The target is a DUF1579 domain-containing protein from Alphaproteobacteria, or possibly one domain of it. Its site is a set of strands and adjoining loops, contacted by helices 1 and 3 of a 63-residue minibinder. All structures and binding outcomes here are computed predictions, not measurements.

Target sequence: MTETVWGTPNAQPVISGNLVAERRLVGNLLEESLRAASGGAVLRRDFLTFNRIEGRWEYMSFDTRAAVGMMTAQSLGREKNGTIALVFQPFALPGEGAGQGQMLRMRQEIVRIGPDHIVKDQYFTLADGLGGEWLAHRYDAVRRP

Starting binder: KLTDLEKNVVFFFFKIAARSSGVPTEELIEEAREIVENAPDDMTMDEAMNELVDLLRRYKKRR

Co-folded model of the target and the binder:
């Protein structure tokens, strides 16, 4: 699995390879654990399910690298063209001083490229009223045998 | 001059990238903090992030 970070709209990306994602179904809940290496520390956990009562996807993630708490998201409906489009509840940036608690918005697209290939694209917007959005974070996962 | 919001955004993503890279992080993050806090008045958020990316690359070479 490969992770790409564009920390700001026009900055150089940071690309990290050799990440390991472990996925399992528990009923209709898809659980994923991301690790820096096999048997290594957990970097992120996430959970995805389709809510048949409301007719939409529900998603939750927790990232140990960032002290932003549990991040929750949902879609408007079913996937379209192989893509699950999720909109997150805004979350507060950690920090000190006057910038503590400033909000970010995020939407995520989960795209199935093929049977063993998933891409998650995370688009961030600063909650500063200017409305700019950029692709800040990509997970590119290929299943290993 | 970088605003507090801009500093927090740069640090948020830098910490994620650093922790994915498997390098020692506490010393790296302290150096990154100094770079951002001492940034020239005319430094943009993209320029600050590029400085931190360059710092991370230097740490990767030390291994």
């Amino acid at each position: 699995m490969t992770e790409t970070v564009w920390g700001t709209p026009n900055a150089q990306p940071v690309i990290s390879g050799n990440l390991v994602a472990e996925r399992r179904l528990v009923g209709n809940l898809l659980e994923e654990s991301l690790r820096a290496a096999s048997g290594g520390a957990v970097l992120r956990r996430d959970f995805l399910t389709f809510n048949r009562i409301e007719g939409r996807w529900e998603y939750m993630s927790f990232d140990t690298r960032a002290a932003v708490g549990m991040m929750t998201a949902q879609s408007l409906g079913r996937e379209k063209n192989g893509t699950i489009a999720l909109v997150f509840q805004p979350f507060a940036l950690p920090g000190e001083g006057a910038g503590q608690g400033q909000m970010l918005r995020m939407r995520q697209e989960i795209v199935r490229i093929g049977p063993d290939h998933i891409v998650k694209d995370q688009y961030f917007t600063l909650a500063d009223g200017l409305g700019g959005e950029w692709l800040a974070h990509r997970y590119d996962a290929v299943r290993r045998p | 001059k970088l605003t507090d919001l801009e500093k927090n955004v740069v640090f948020f993503f830098f910490k994620i990238a650093a922790r994915s890279s498997g390098v020692p992080t506490e010393e790296l993050i302290e150096e990154a903090r100094e770079i951002v806090e001492n940034a020239p008045d005319d430094m943009t958020m993209d320029e600050a992030m590029n400085e931190l990316v360059d710092l991370l690359r230097r740490y990767k070479k030390r291994r």

In round 1, F12I+S20Q+M45Y is predicted to bind far more weakly than the starting binder. Originally, F12 lies against target A66, V68, L93, P94 and F124, S20 hydrogen-bonds to target E3 and R65, and M45 touches target T8. The variant cannot be placed reliably, so contacts cannot explain the loss.

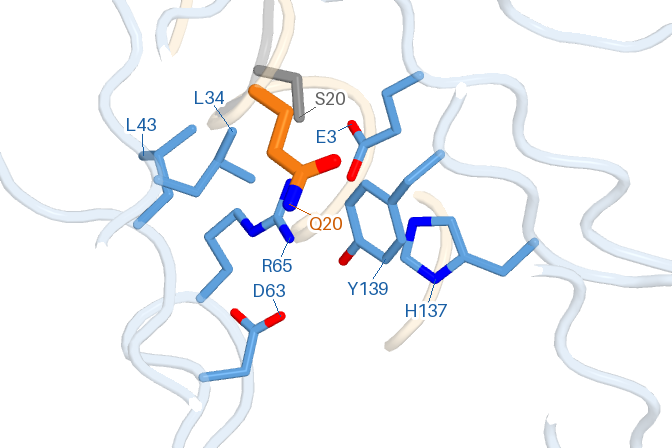
S20Q near target E3, R65 and H137, with the variant overlaid on the earlier pose (old side chain gray, new orange, target residues blue). These views use one predicted model apiece and draw its polar contacts as dashes; a bond that most other predictions lack is treated as absent in the text.

For round 2, D4L+S21D+D46A, predicted affinity declines steeply. On helix 1, L4 loses a hydrogen bond to the target A98 backbone, while D21 gains one to target S16. On helix 3, alanine cannot make the hydrogen bonds of D46 to target T8 and N10, which may loosen the hold on that loop.

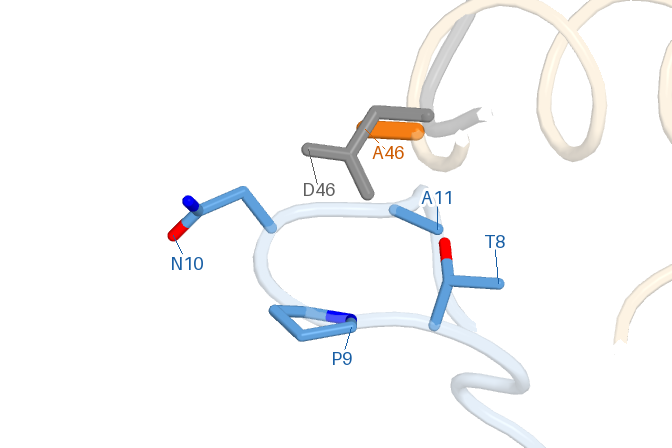
D46A beside target T8, P9, N10 and A11.

Round 3, D4N+F13Q+I16F, boosts predicted affinity and becomes the parent sequence. Q13 trades aromatic packing on target V5, W134 and A136 for hydrogen bonds to target H137 and the backbone of W6 and G7, suggesting that this hydrophobic-looking spot has polar groups to satisfy. The larger F16 reaches target V5 and D63, while N4 only grazes the target. No edit can be credited alone.

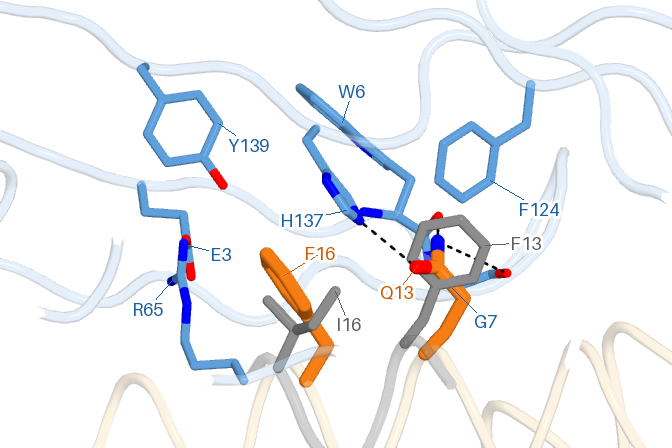
F13Q and I16F with target W6, G7, R65 and H137.

With N8Q+D46E+N50A in place in round 4, the binder is expected to bind far worse than the parent sequence. Q8 loses a hydrogen bond to the target G99 backbone, and A50 loses contact with target A11 and Q12. E46 keeps the charge but only brushes the T8–A11 loop of the target, so side-chain length probably matters.

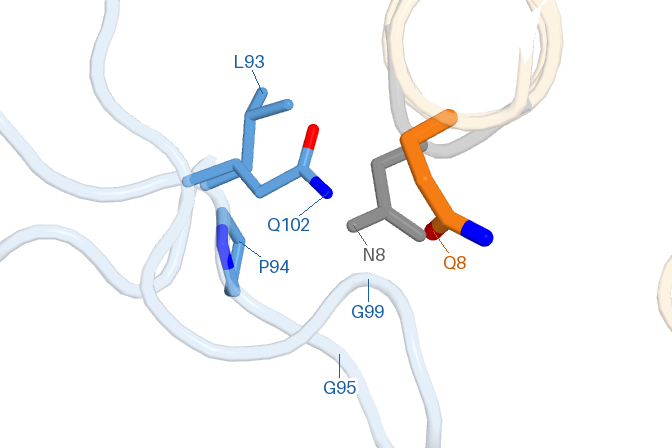
N8Q near target L93, G99 and Q102.

Round 5 sets V10T+R19S+S21G against the parent sequence, and the two are predicted to bind about equally. Binder position 10 remains peripheral. S19 still touches target R65 without bonding to its backbone, and G21 gives up a hydrogen bond to target S16. Both bonds appear dispensable.

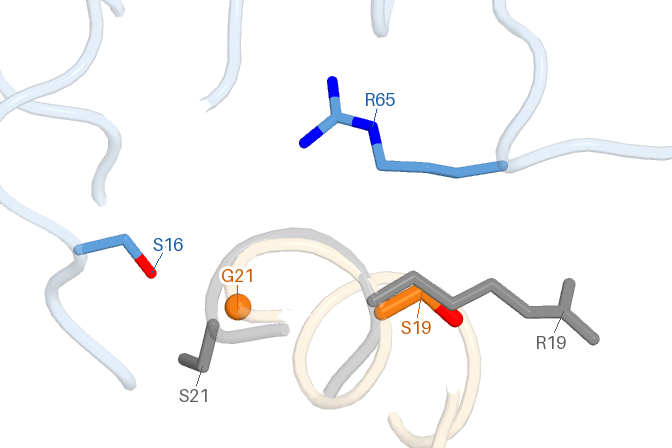
R19S and S21G with target R65 and S16.

For round 6, D46E+N50T+V53Y, modelled affinity falls sharply. E46 bonds to target N10 but not T8, and T50 loses the hydrogen bond to the target Q12 backbone. The larger Y53 adds contact with target P13, apparently too little to offset the weaker grip on the loop.

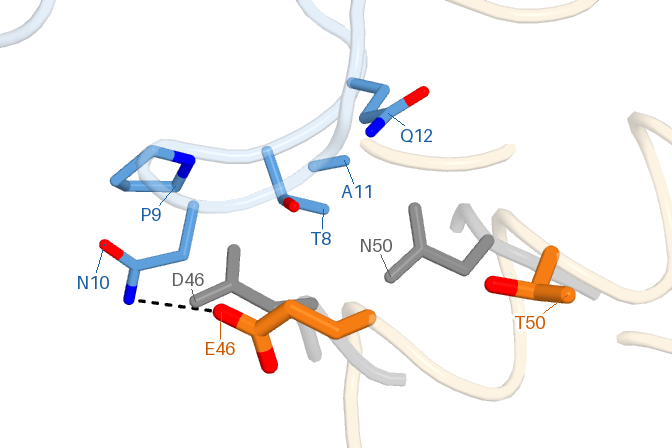
D46E and N50T along target T8 to Q12.

Round 7, N4S+F12S+F16I, leaves predicted affinity about unchanged. S4 remains marginal, S12 only skims target L93 and P94, and I16 retains just target R65. The contacts do not explain why so much aromatic packing can be lost, but the result points to Q13 as the likelier source of the round 3 gain.

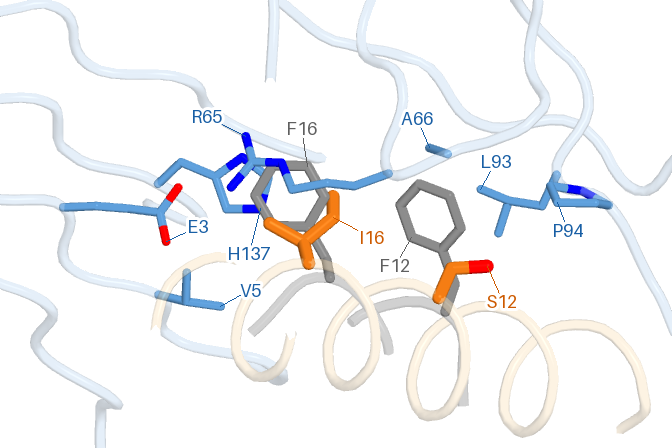
F16I and F12S near target R65, A66, L93 and P94.

With L5T+A17S+R57Y in round 8, the binder is expected to bind about as well as the parent sequence. T5 still bonds to target Q102, and S17 keeps target V14 but loses V5. At the end of helix 3, Y57 exchanges hydrogen bonds to target Q12 and the P13 backbone for one to the I15 backbone, and packs on V14. These trades may roughly balance.

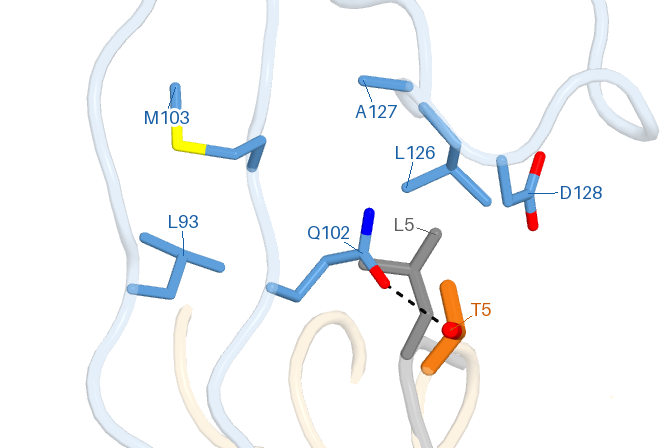
L5T near target Q102, L126 and D128.

In round 9, F12L+D46T+M49F is predicted to bind much more weakly than the parent sequence. L12 loses target L93 and P94, and F49 swaps target T8 and A11 for V14. T46 bonds to target T8 but no longer to N10. Since serine was tolerated at binder position 12, the helix 3 edits are the likelier cause.

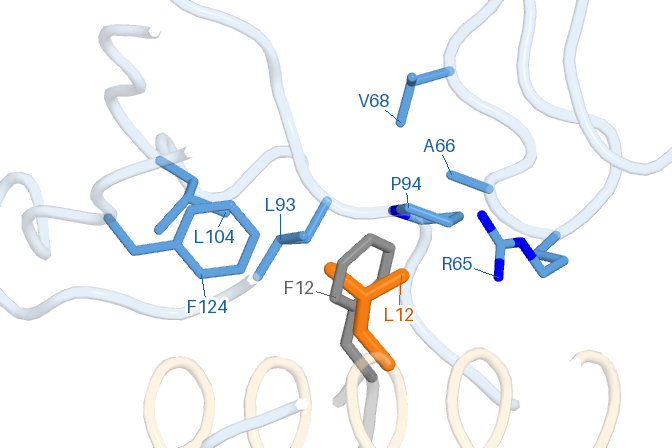
F12L among target A66, L93, P94 and F124.

For round 10, N8G+R19K+S21L, predicted affinity improves, and the variant becomes the parent sequence. G8 and K19 give up hydrogen bonds to the backbone of target G99 and R65, respectively. L21 replaces a hydrogen bond to target S16 with packing on V14 and S16, and binder N4 settles against target A98 and Q102. Added nonpolar contact and more room beside target G99 may both help.

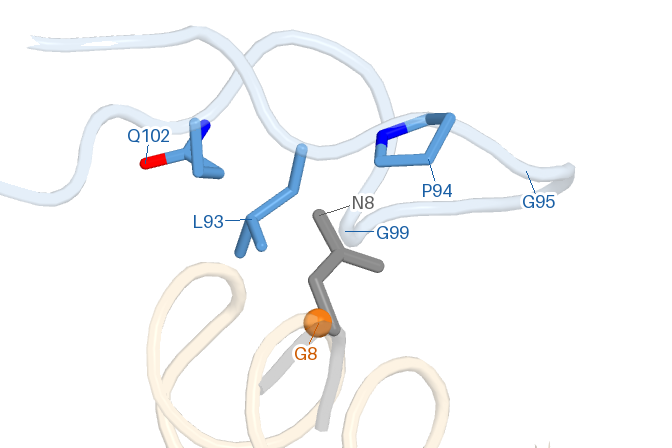
N8G near target L93, G95 and G99.

Round 11, N4D+Q13R+D46S, compromises predicted affinity relative to the new parent sequence. D4 loses target Q102, and S46 touches target N10 without the hydrogen bonds of aspartate. R13 keeps the bonds of glutamine and adds one to the target A136 backbone, but binder F12 loses target F124. The extra bond does not appear to compensate.

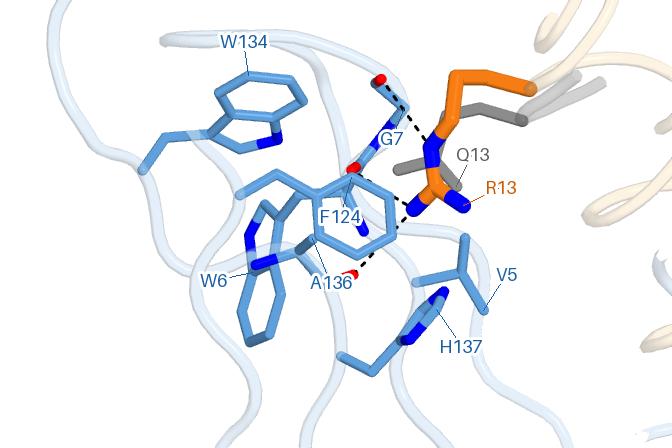
Q13R with target W6, G7, A136 and H137.

With F16L+D46Q+N50T in round 12, the binder is expected to bind far worse. L16 retains only target R65, Q46 keeps only the bond to the target N10 backbone, and T50 makes no lasting contact. Binder M49 also loses target A11, consistent with helix 3 losing its hold on the loop.

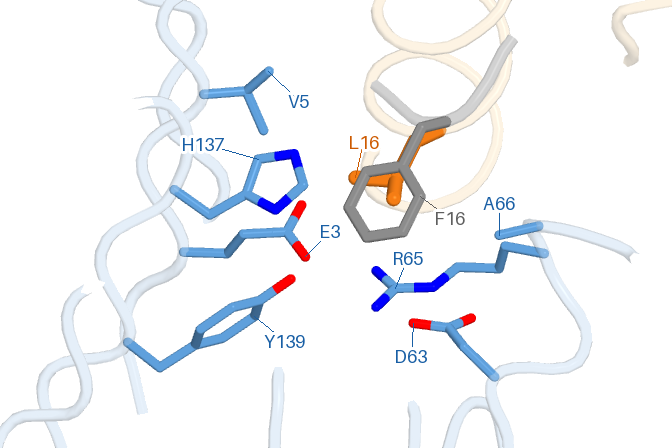
F16L near target V5, D63, R65 and H137.

Round 13 compares F16L+I29F+N50D with the parent sequence, and predicted binding is about the same. L16 loses target V5 and D63, and position 29, on helix 2, stays off the interface. D50, shaped like asparagine, preserves the packing on target A11 and Q12 and the Q12 backbone bond. The tolerance of F16L here suggests that D46Q and N50T account for round 12.

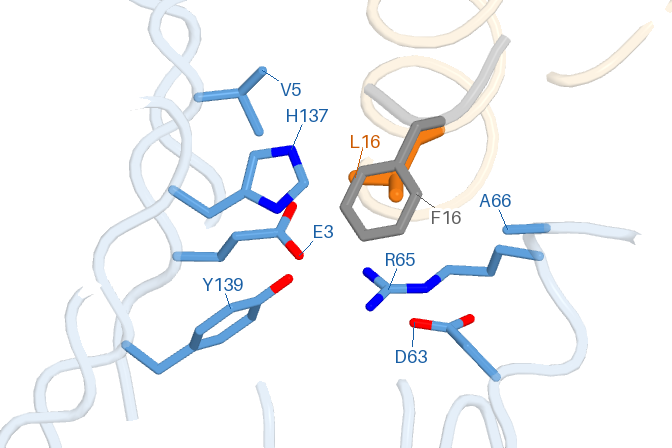
F16L with target R65, A66 and H137.

For round 14, G8W+Q13R+S20N, computed affinity drops substantially. W8 packs on target G95, E96, G99 and Q102, but binder N4 and L5 lose contacts, perhaps displaced by its bulk. R13 lacks the bonds of glutamine to target G7 and H137, and N20 bonds to target E3 but no longer to R65.

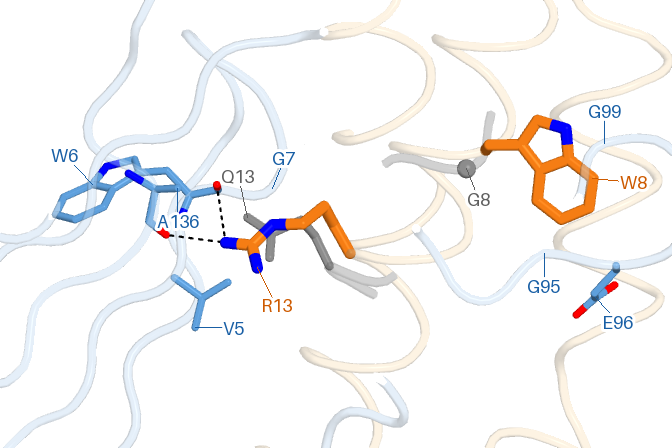
Q13R and G8W near target W6, G7, G95, E96 and G99.

Round 15, N4D+Q13F+R57K, severely compromises predicted affinity. D4 again loses target Q102, and K57 keeps a bond to target Q12 but not to the P13 backbone. F13 packs broadly, including on target V5, W134 and A136, yet cannot supply the hydrogen bonds of glutamine. This supports a polar preference at that position, without isolating it.

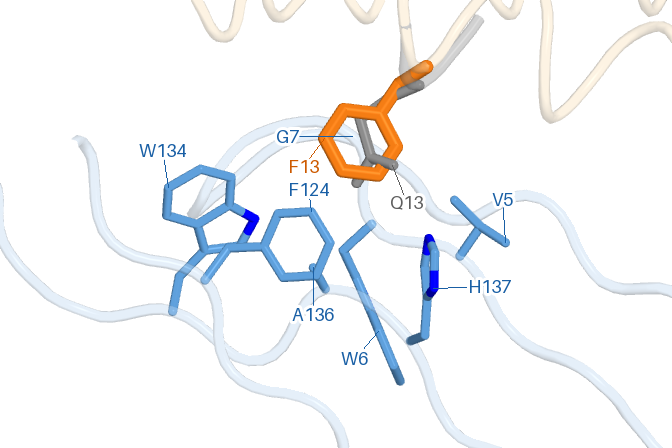
Q13F among target V5, G7, F124, W134 and H137.

With N4H+G8Q+L56R in round 16, the binder is expected to bind worse. H4 loses target A98 and only grazes Q102, Q8 presses on target G99, and binder position 56 remains marginal. Binder Q13 and R57 lose bonds to the backbone of target G7 and P13, respectively, possibly because the added bulk shifts the binder.

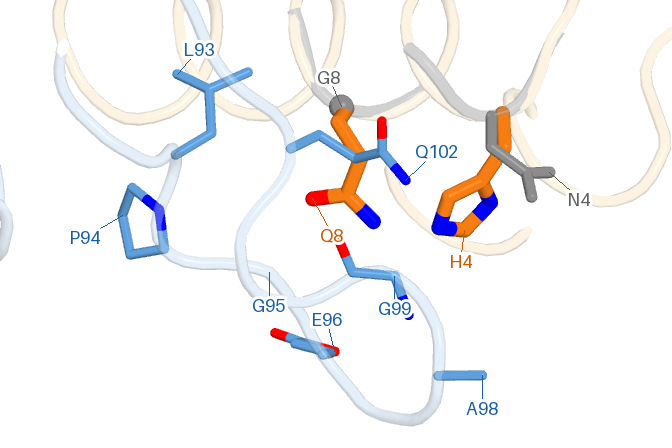
G8Q and N4H near target A98, G99 and Q102.

The best design is the round 10 variant, which carries D4N+N8G+F13Q+I16F+R19K+S21L. It has a confidently modelled interface and is predicted to bind far better than the starting binder.

Final binder: KLTNLEKGVVFFQFKFAAKSLGVPTEELIEEAREIVENAPDDMTMDEAMNELVDLLRRYKKRR

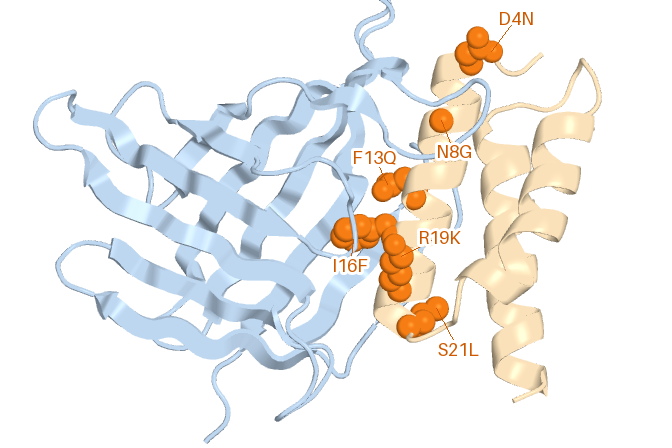
The final complex, with the target pale blue, the binder pale orange and side chains that differ from the start as orange spheres.

The predictions favor short, well-placed polar side chains at the main anchors, although every round combines edits and each assignment is an inference. The most consistent preference is for binder D46 against target T8 and N10: every variant that replaces it fares worse. Binder position 50 suits asparagine or aspartate, which reach the target Q12 backbone, rather than alanine or threonine. On helix 1, glutamine at 13 is favored over phenylalanine or arginine for bonding to target W6, G7 and H137. Serine at 20, bridging target E3 and R65, is favored over longer amides.

Around these anchors, the modelled interface suits glycine at binder position 8, asparagine or serine at 4, and leucine at 21 against target V14. Binder positions 5, 16, 17, 19 and 57 tolerate some change, while the evidence at 12 is mixed. The predictions disfavor bulk beside target G99 and extra packing gained at the cost of hydrogen bonds to the target's W6–Q12 stretch.